# A helical minibinder against 14 kDa phosphohistidine phosphatase

This site on 14 kDa phosphohistidine phosphatase poses a problem of mixed chemistry. Aspartates on a helix, a lysine and an arginine on strands, and loops rich in tyrosine all share one surface. A binder has to accommodate both signs of charge while paying for the water it strips from polar groups.

Target sequence: MTAADLPQIPDVDIDSDGVFKYVLIRVHAVPPSGAPAGESKEIVRGYKWAEYHADIYDKVSAEMQKKGYDCECLGGGRISHQSQDKKIHVYGYSMGYGRAQHSISTEKIKARYPDYEVTWADDGY

Starting minibinder, 64 residues: LTEVDSKRLIEMILEPWELAAQAATERRTGRPLSPEDKAGIAAEGQRLLPILEAIFQAIREAQQ

This is the structural model for those sequences.
């Protein structure tokens, strides 16, 4: 697994419309024994079906592991996605995983939704 | 008991606890939660977190 394969993993995959939990995940190659740490990137995943942040991380990390990546959950929060108004707001935290750095999540979301107003705040849960 | 399972259980415990603590504070004070009230409740939750993590770690170790 190499950094050249990382661009094939979408930076952002979130549901449309509603308020739902999200996690920020670091995805990286497993280096050979004794080698320096491999390349990595952060991805944003948020889904209405998830009752808990661990539900999202469990599913996504298992998918990545099957592809030969390791994952680390960097925290979570919530996303409010209002597609009719072209607005996304990123806020809150995960009680189990901590608060994600929402500024990182927002930069990635802006790249995916360039015509949207994307904002973030550290308050809420 | 896996690490992911432990994180799910922590959220399952602390989310209802936080909501109950917020409701109890509103009943006791007779006013909507202030930012200071929310911060205090969150701080109590943060004190509970390492206790829950220690309990789940002990359970995982006992299962080996």
């Amino acid at each position: 697994m190499t950094a050249a394969d990382l661009p094939q993993i979408p930076d952002v995959d979130i549901d449309s419309d509603g308020v739902f939990k999200y996690v920020l995940i670091r995805v990286h190659a497993v280096p050979p024994s004794g080698a320096p740490a491999g390349e990595s990137k952060e991805i944003v995943r948020g889904y209405k079906w998830a009752e808990y942040h661990a539900d999202i991380y469990d599913k996504v990390s298992a998918e990545m592991q099957k592809k030969g990546y390791d994952c680390e959950c960097l925290g979570g929060g919530r996303i409010s996605h209002q597609s009719q108004d072209k607005k996304i707001h990123v806020y809150g935290y995960s009680m189990g995983y901590g608060r994600a750095q929402h500024s990182i999540s927002t930069e990635k979301i802006k790249a995916r939704y360039p015509d949207y107003e994307v904002t973030w705040a550290d308050d809420g849960y | 008991l896996t690490e992911v399972d432990s994180k799910r259980l922590i959220e399952m415990i602390l989310e209802p606890w936080e909501l109950a603590a917020q409701a109890a504070t509103e009943r006791r004070t007779g006013r909507p939660l202030s930012p200071e009230d929310k911060a205090g409740i969150a701080a109590e939750g943060q004190r509970l977190l390492p206790i829950l993590e220690a309990i789940f770690q002990a359970i995982r170790e006992a299962q080996q």

All structures, and all verdicts on whether a mutation helped, hurt or made no difference, were computed rather than measured.

The starting design, which was the first lead, met the target through helix 1. Binder V4 and R8 faced the target's acidic helix, while binder E11 and E15 paired with target K21. Binder M12 rested on target Y52, and binder K7, L14 and E18 lay along the target's Y93–Y97 loop. Each mutant was made from the current lead and compared with it, and all mutations were in the binder.

## The acidic helix

R8N was predicted to impair binding severely. Binder R8 had lain against target Y52 and A54 and formed salt bridges with D55 and D58, whereas the mutant could not be placed reliably. Asparagine is short and neutral, so it probably lacked both the reach and the charge for these aspartates.

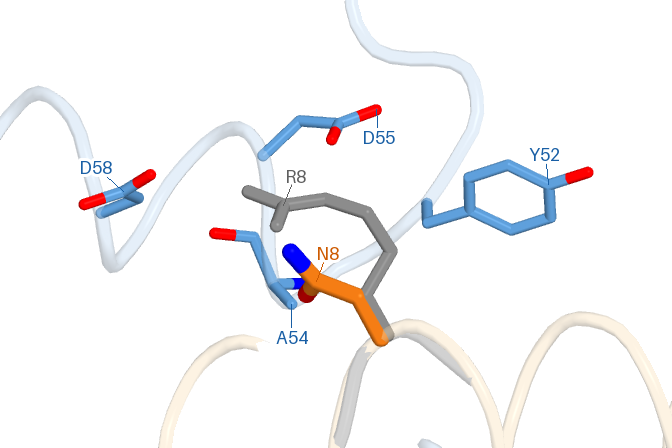
R8N laid onto the earlier design's pose, with the old side chain in gray, the new one in orange and target Y52, A54, D55 and D58 in blue. Dashes in these pictures mark polar contacts in a single prediction; some don't hold up in repeat predictions, and the text doesn't count them.

## Helix 2 and the rim of the site

L19R/G45R/Q63E had higher predicted affinity and became the current lead. None of the original residues had made steady contact. Binder R45 now hydrogen-bonded to target Y93 and lay against Y93 and M95, giving helix 2 a reach that glycine could not offer. Binder R19 hydrogen-bonded to target Y125, although it also approached the like charge of target R78, and binder E63 stayed out of the interface. The arginines plausibly explained the gain, but no mutation was tested alone.

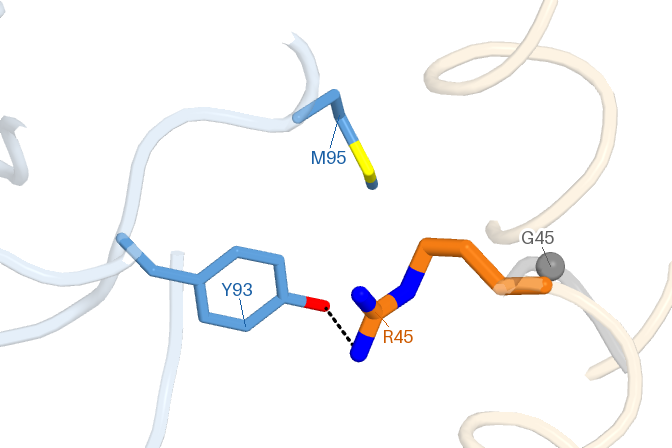
G45R with target Y93 and M95.

Q57A was predicted to be harmless, but it offered no clear gain and was not kept. Neither glutamine nor alanine at this helix 2 position engaged the target steadily, and both suit a helix.

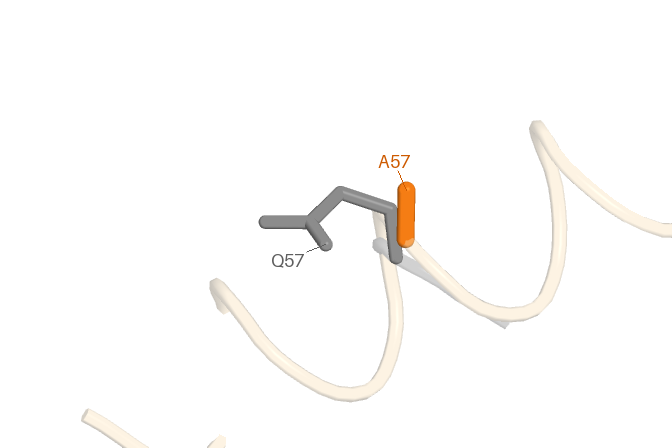
Q57A, with no target residue near enough to be drawn.

## Around target K21, Y52 and H53

E11D underperformed the current lead in silico. Binder E11 had formed a salt bridge with target K21, rested against Y52 and H53, and hydrogen-bonded to the side chain and backbone of H53. Aspartate kept only the Y52 contact and bonded instead to the backbone of target M95 and G96. Binder I10 gained contact with those same residues, and binder E15 bonded to target Y125. These gains apparently did not compensate for a side chain too short to bridge K21 and H53.

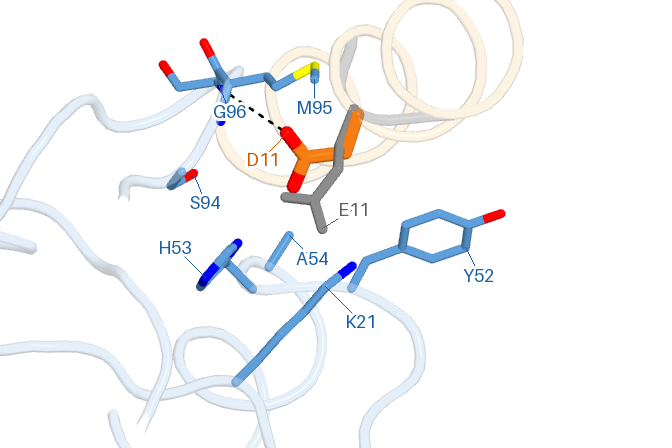
E11D among target K21, Y52, H53, M95 and G96.

With E11Q, predicted affinity was far lower. The network around target K21 and H53 gave way to an uncertain placement of the whole binder. Glutamine has the length of glutamate without its charge, which suggests that the carboxylate itself mattered.

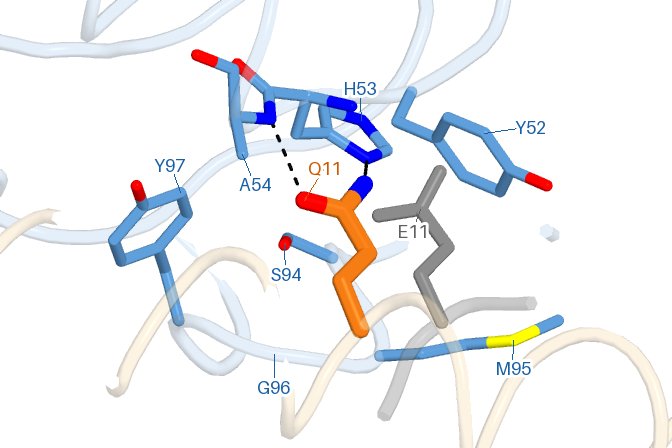
E11Q near target Y52, H53, M95 and G96.

R8I/E11M/R45E was much less likely to bind, by the model, and had no dependable pose. Hydrophobic residues replaced the partners of target D55, D58 and K21, while an acid replaced the arginine on target Y93 and M95. Any of these losses could have contributed.

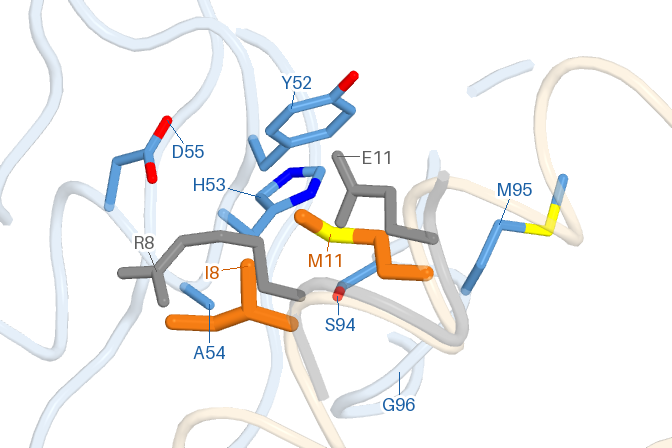
R8I and E11M laid onto the earlier pose, near target Y52, H53, D55 and M95.

M12Y/E15P was predicted to be harmful. Binder Y12 still touched target Y52, and binder P15 still touched target M95 and Y125, but the salt bridge from position 15 to target K21 was gone. Binder E18 also lost target Y93 and M95, and binder R19 no longer sat near target R78. Proline lacks a backbone NH and may have distorted helix 1, though its effect was not separated from the tyrosine's.

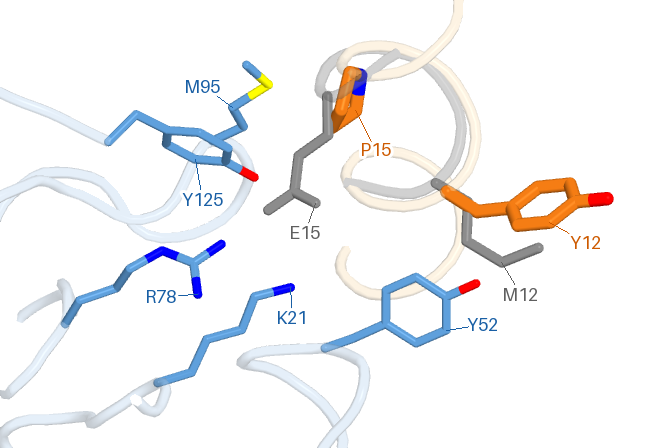
M12Y and E15P with target K21, Y52, R78, M95 and Y125.

## Along the binding face of helix 1

V4R/K7R/Q22E fell far below the current lead in silico, with no trustworthy placement. Binder V4 had sat against target Y57 and D58, and binder K7 had lain on target G96 and Y97, bonding to the G96 backbone. Binder Q22 had only grazed target Y125. Bulkier arginines may have fitted poorly, even with an aspartate nearby, but the cause remained unresolved.

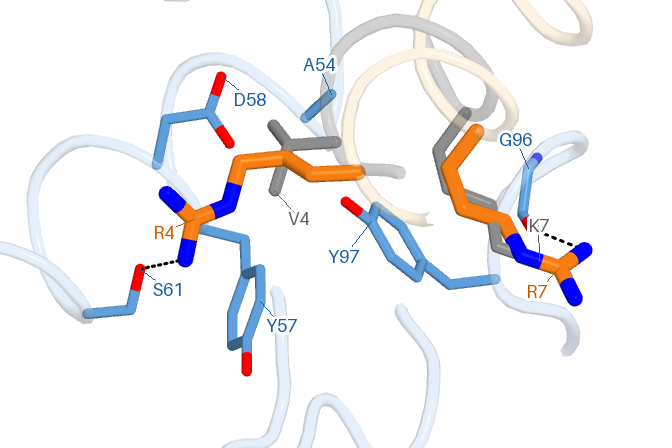
V4R and K7R with target Y57, D58, G96 and Y97.

L14R sharply lowered predicted affinity and left the pose undefined. The leucine had only brushed target M95, so lost contact hardly explained the result. A new positive charge may have disturbed the pairing of nearby binder E11 and E15 with target K21.

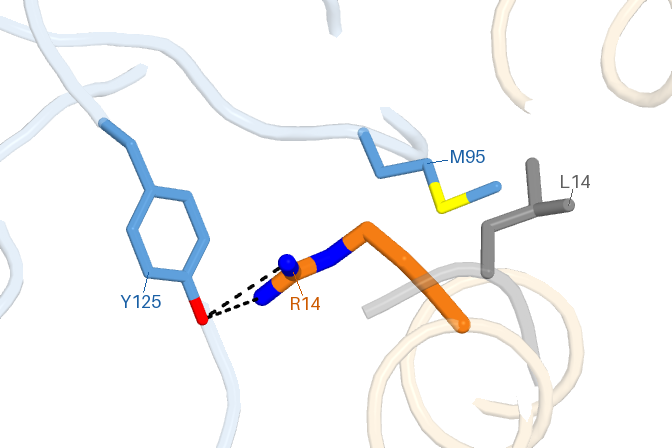
L14R beside target M95 and Y125.

R8L was predicted to be very harmful, and no convincing complex emerged. Leucine favors helices and could in principle cover target Y52 and A54, but it cannot pair with D55 and D58. Together with R8N, this suggested that neither polarity nor hydrophobic bulk could replace a long cationic side chain.

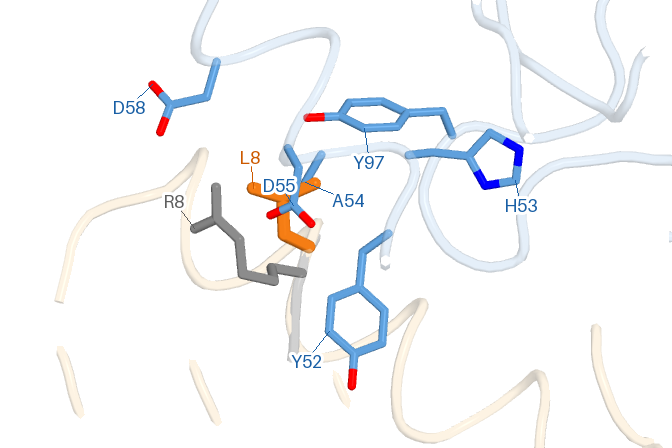
R8L laid onto the earlier pose, with target Y52, A54, D55 and D58.

By the model, K7Q/R8N/L49A was far less likely to bind, and its position on the target was uncertain. It altered the lysine on target G96, the arginine on the aspartates and a leucine that skimmed target M95. R8N alone had already caused a large drop, so little could be learned about the other mutations.

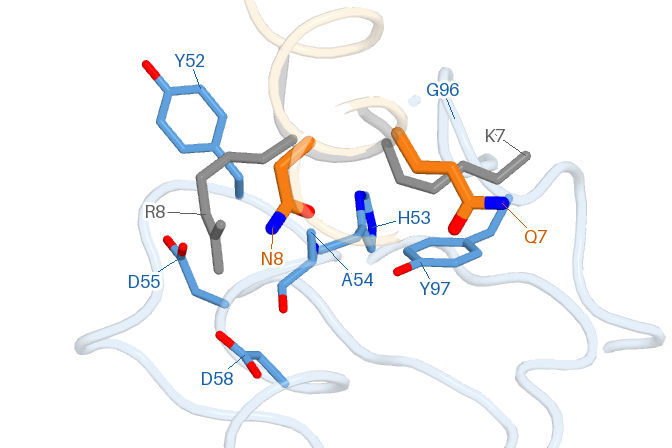
K7Q and R8N laid onto the earlier pose, with target D55, D58, G96 and Y97.

E11L/E18D underperformed badly in silico and found no settled pose. Leucine could not reproduce the polar bonds of binder E11 to target K21 and H53, a likely cause given E11Q. Shortening binder E18 may also have cost its hydrogen bond to target Y93 and its contact with M95.

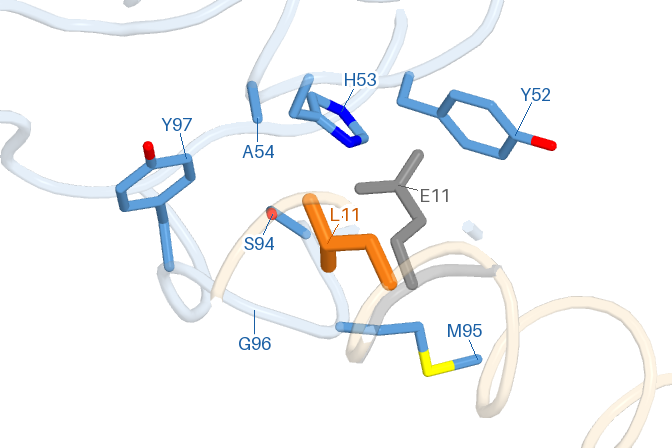
E11L laid onto the earlier pose, near target Y52, H53 and M95.

Predicted affinity was much lower for K7R/I10R/E11R, which could not be positioned with confidence. The charge reversal at binder position 11 probably set a cation against target K21, its former partner. The other arginines replaced the lysine bonded to target G96 and an isoleucine lightly touching target M95 and G96, with unknown individual effects.

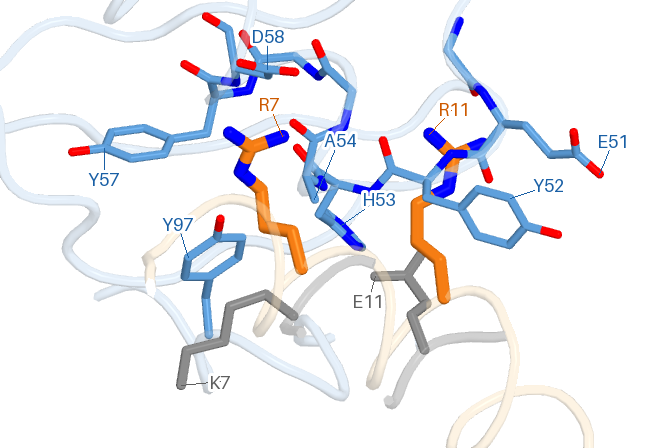
K7R and E11R laid onto the earlier pose, near target Y52, H53, D58 and Y97.

M12Q/E15K/R45L was predicted to impair binding greatly, leaving no reliable complex. Binder M12 had covered target Y52, binder E15 had paired with target K21, and binder R45 had bonded to target Y93. Repulsion between the new lysine and K21 was one possible cause, alongside poorer packing and the loss of a hydrogen-bond donor.

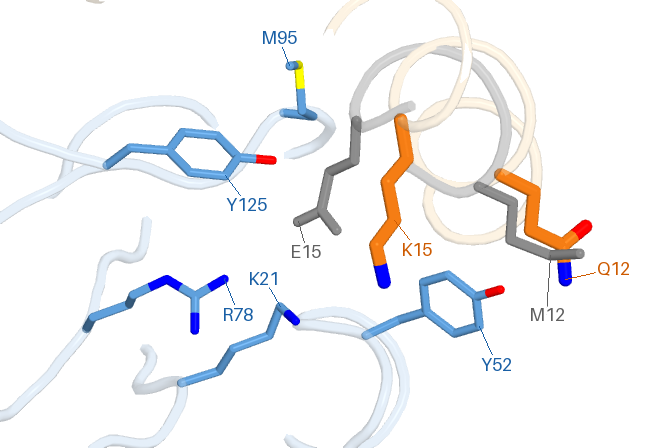
M12Q and E15K with target K21, Y52, R78, M95 and Y125.

For E11D/L49S, the predicted harm was large. E11D alone had lost target K21 and H53 yet kept a pose, whereas this mutant had no clear one. Serine therefore seemed to add damage in this background. Binder L49 had scarcely met target M95, so its role may have been to support packing between the binder's helices.

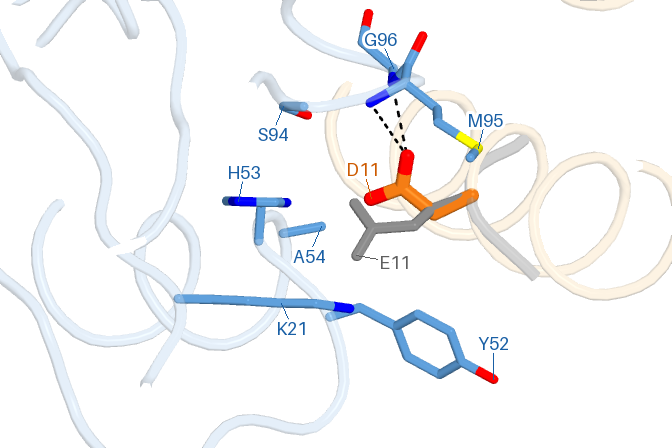
E11D with target K21, Y52, H53, M95 and G96.

K7R/E11K/R19A was also far less likely to bind, by the model, and gave no credible placement. Lysine at binder position 11 presumably repelled target K21. The accompanying mutations altered the donor to the target G96 backbone and removed the arginine bonded to target Y125, so the blame could not be assigned to one position.

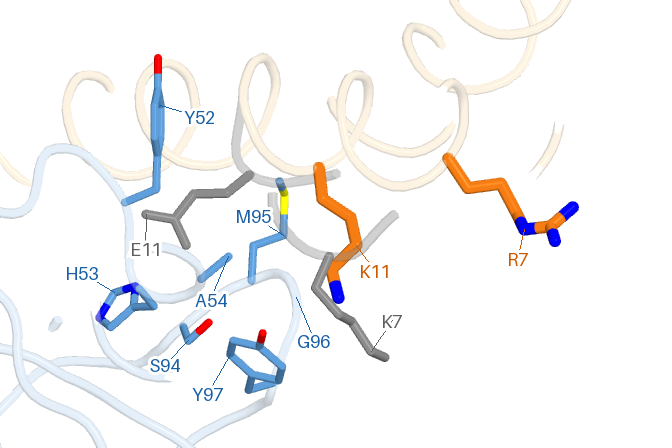
K7R and E11K near target Y52, H53, G96 and Y97.

## The binder's ends, outside the contact surface

L1M/R60M outperformed the current lead in silico and replaced it. Neither position touched the target steadily, before or after. Elsewhere, binder E15 gained a hydrogen bond to target Y125, and binder E18 lost its bond to target Y93. The contacts did not clearly explain the improvement.

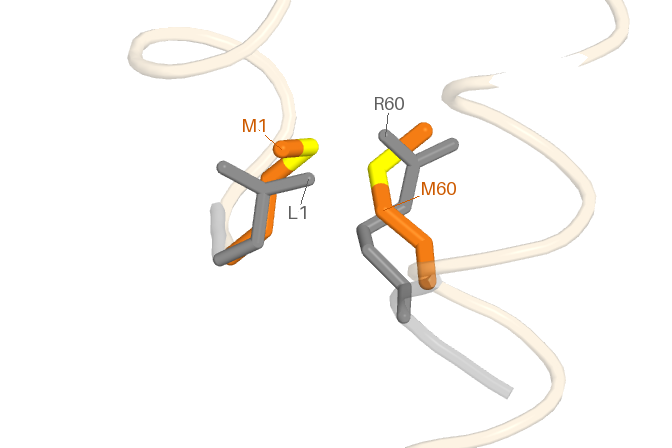
L1M and R60M, with no target residue close enough to be drawn.

## The aspartates and the M95 and Y125 flank

R8H/R19L had far lower predicted affinity and no well-defined pose. Histidine is shorter than arginine and mostly neutral, so it probably could not maintain the salt bridges to target D55 and D58. R19L removed an arginine lying on target Y125 near R78, but the starting design had docked with leucine there, making R8H the likelier cause.

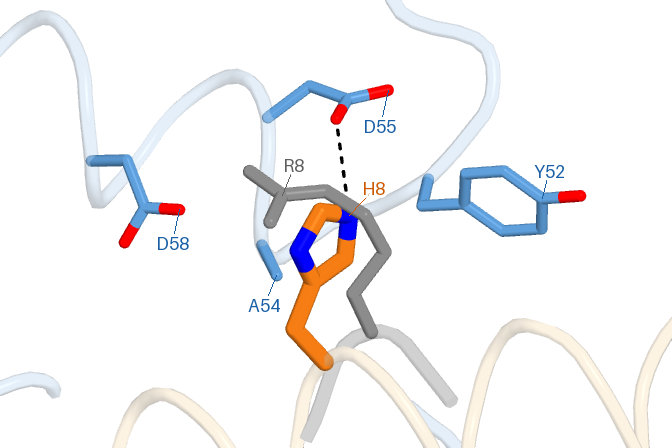
R8H with target Y52, A54, D55 and D58.

E18Q was predicted to improve binding greatly and became the current lead. Glutamine rested on target M95 as glutamate had, while binder R19 no longer sat close to target R78. Binder E18 had already lost its bond to target Y93 and had no salt bridge to the target, so a neutral amide may have been cheaper to shield from water. Reduced repulsion between the arginines may also have helped.

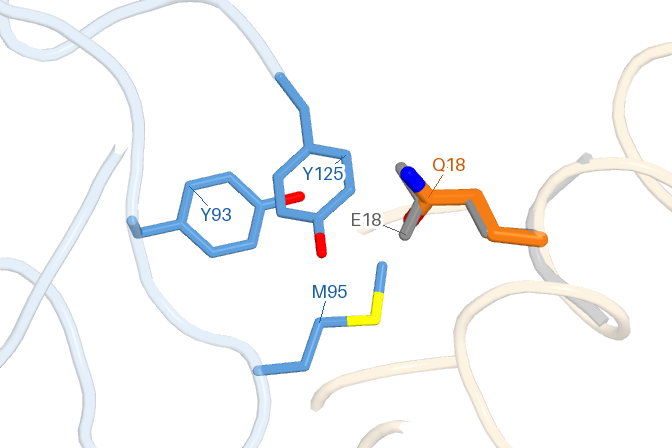
E18Q with target Y93, M95 and Y125.

## The interface as a whole

The best design carried L1M/E18Q/L19R/G45R/R60M/Q63E. It far outperformed the start in silico, and its interface was predicted with confidence.

Final sequence: MTEVDSKRLIEMILEPWQRAAQAATERRTGRPLSPEDKAGIAAERQRLLPILEAIFQAIMEAEQ

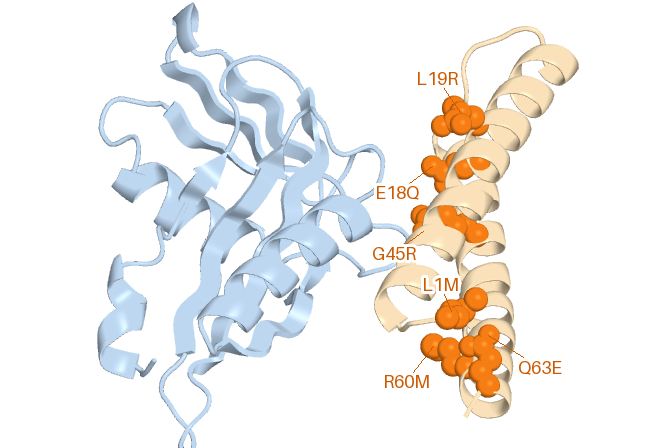
The final complex, with the target in pale blue, the binder in pale orange and side chains that differ from the start as orange spheres.

The predictions favored a helix with precisely placed charges: arginine at binder position 8 for target D55 and D58, and glutamate at 11 for target K21 and H53. Glutamate at 15 also paired with target K21, although it was only changed in combination. Around this core, the best design retained binder V4 on target Y57 and D58, binder K7 on target G96 and Y97, and binder M12 on target Y52.

Beside target M95, the predictions preferred neutral glutamine to glutamate at binder position 18. Arginine at 45, gained as part of a group, reached target Y93 and M95 from helix 2. The predictions argued against neutral replacements at binder position 8, arginine at 14, and any shortening or loss of negative charge at 11. Combined mutants also cautioned against proline or lysine at 15 and serine at 49.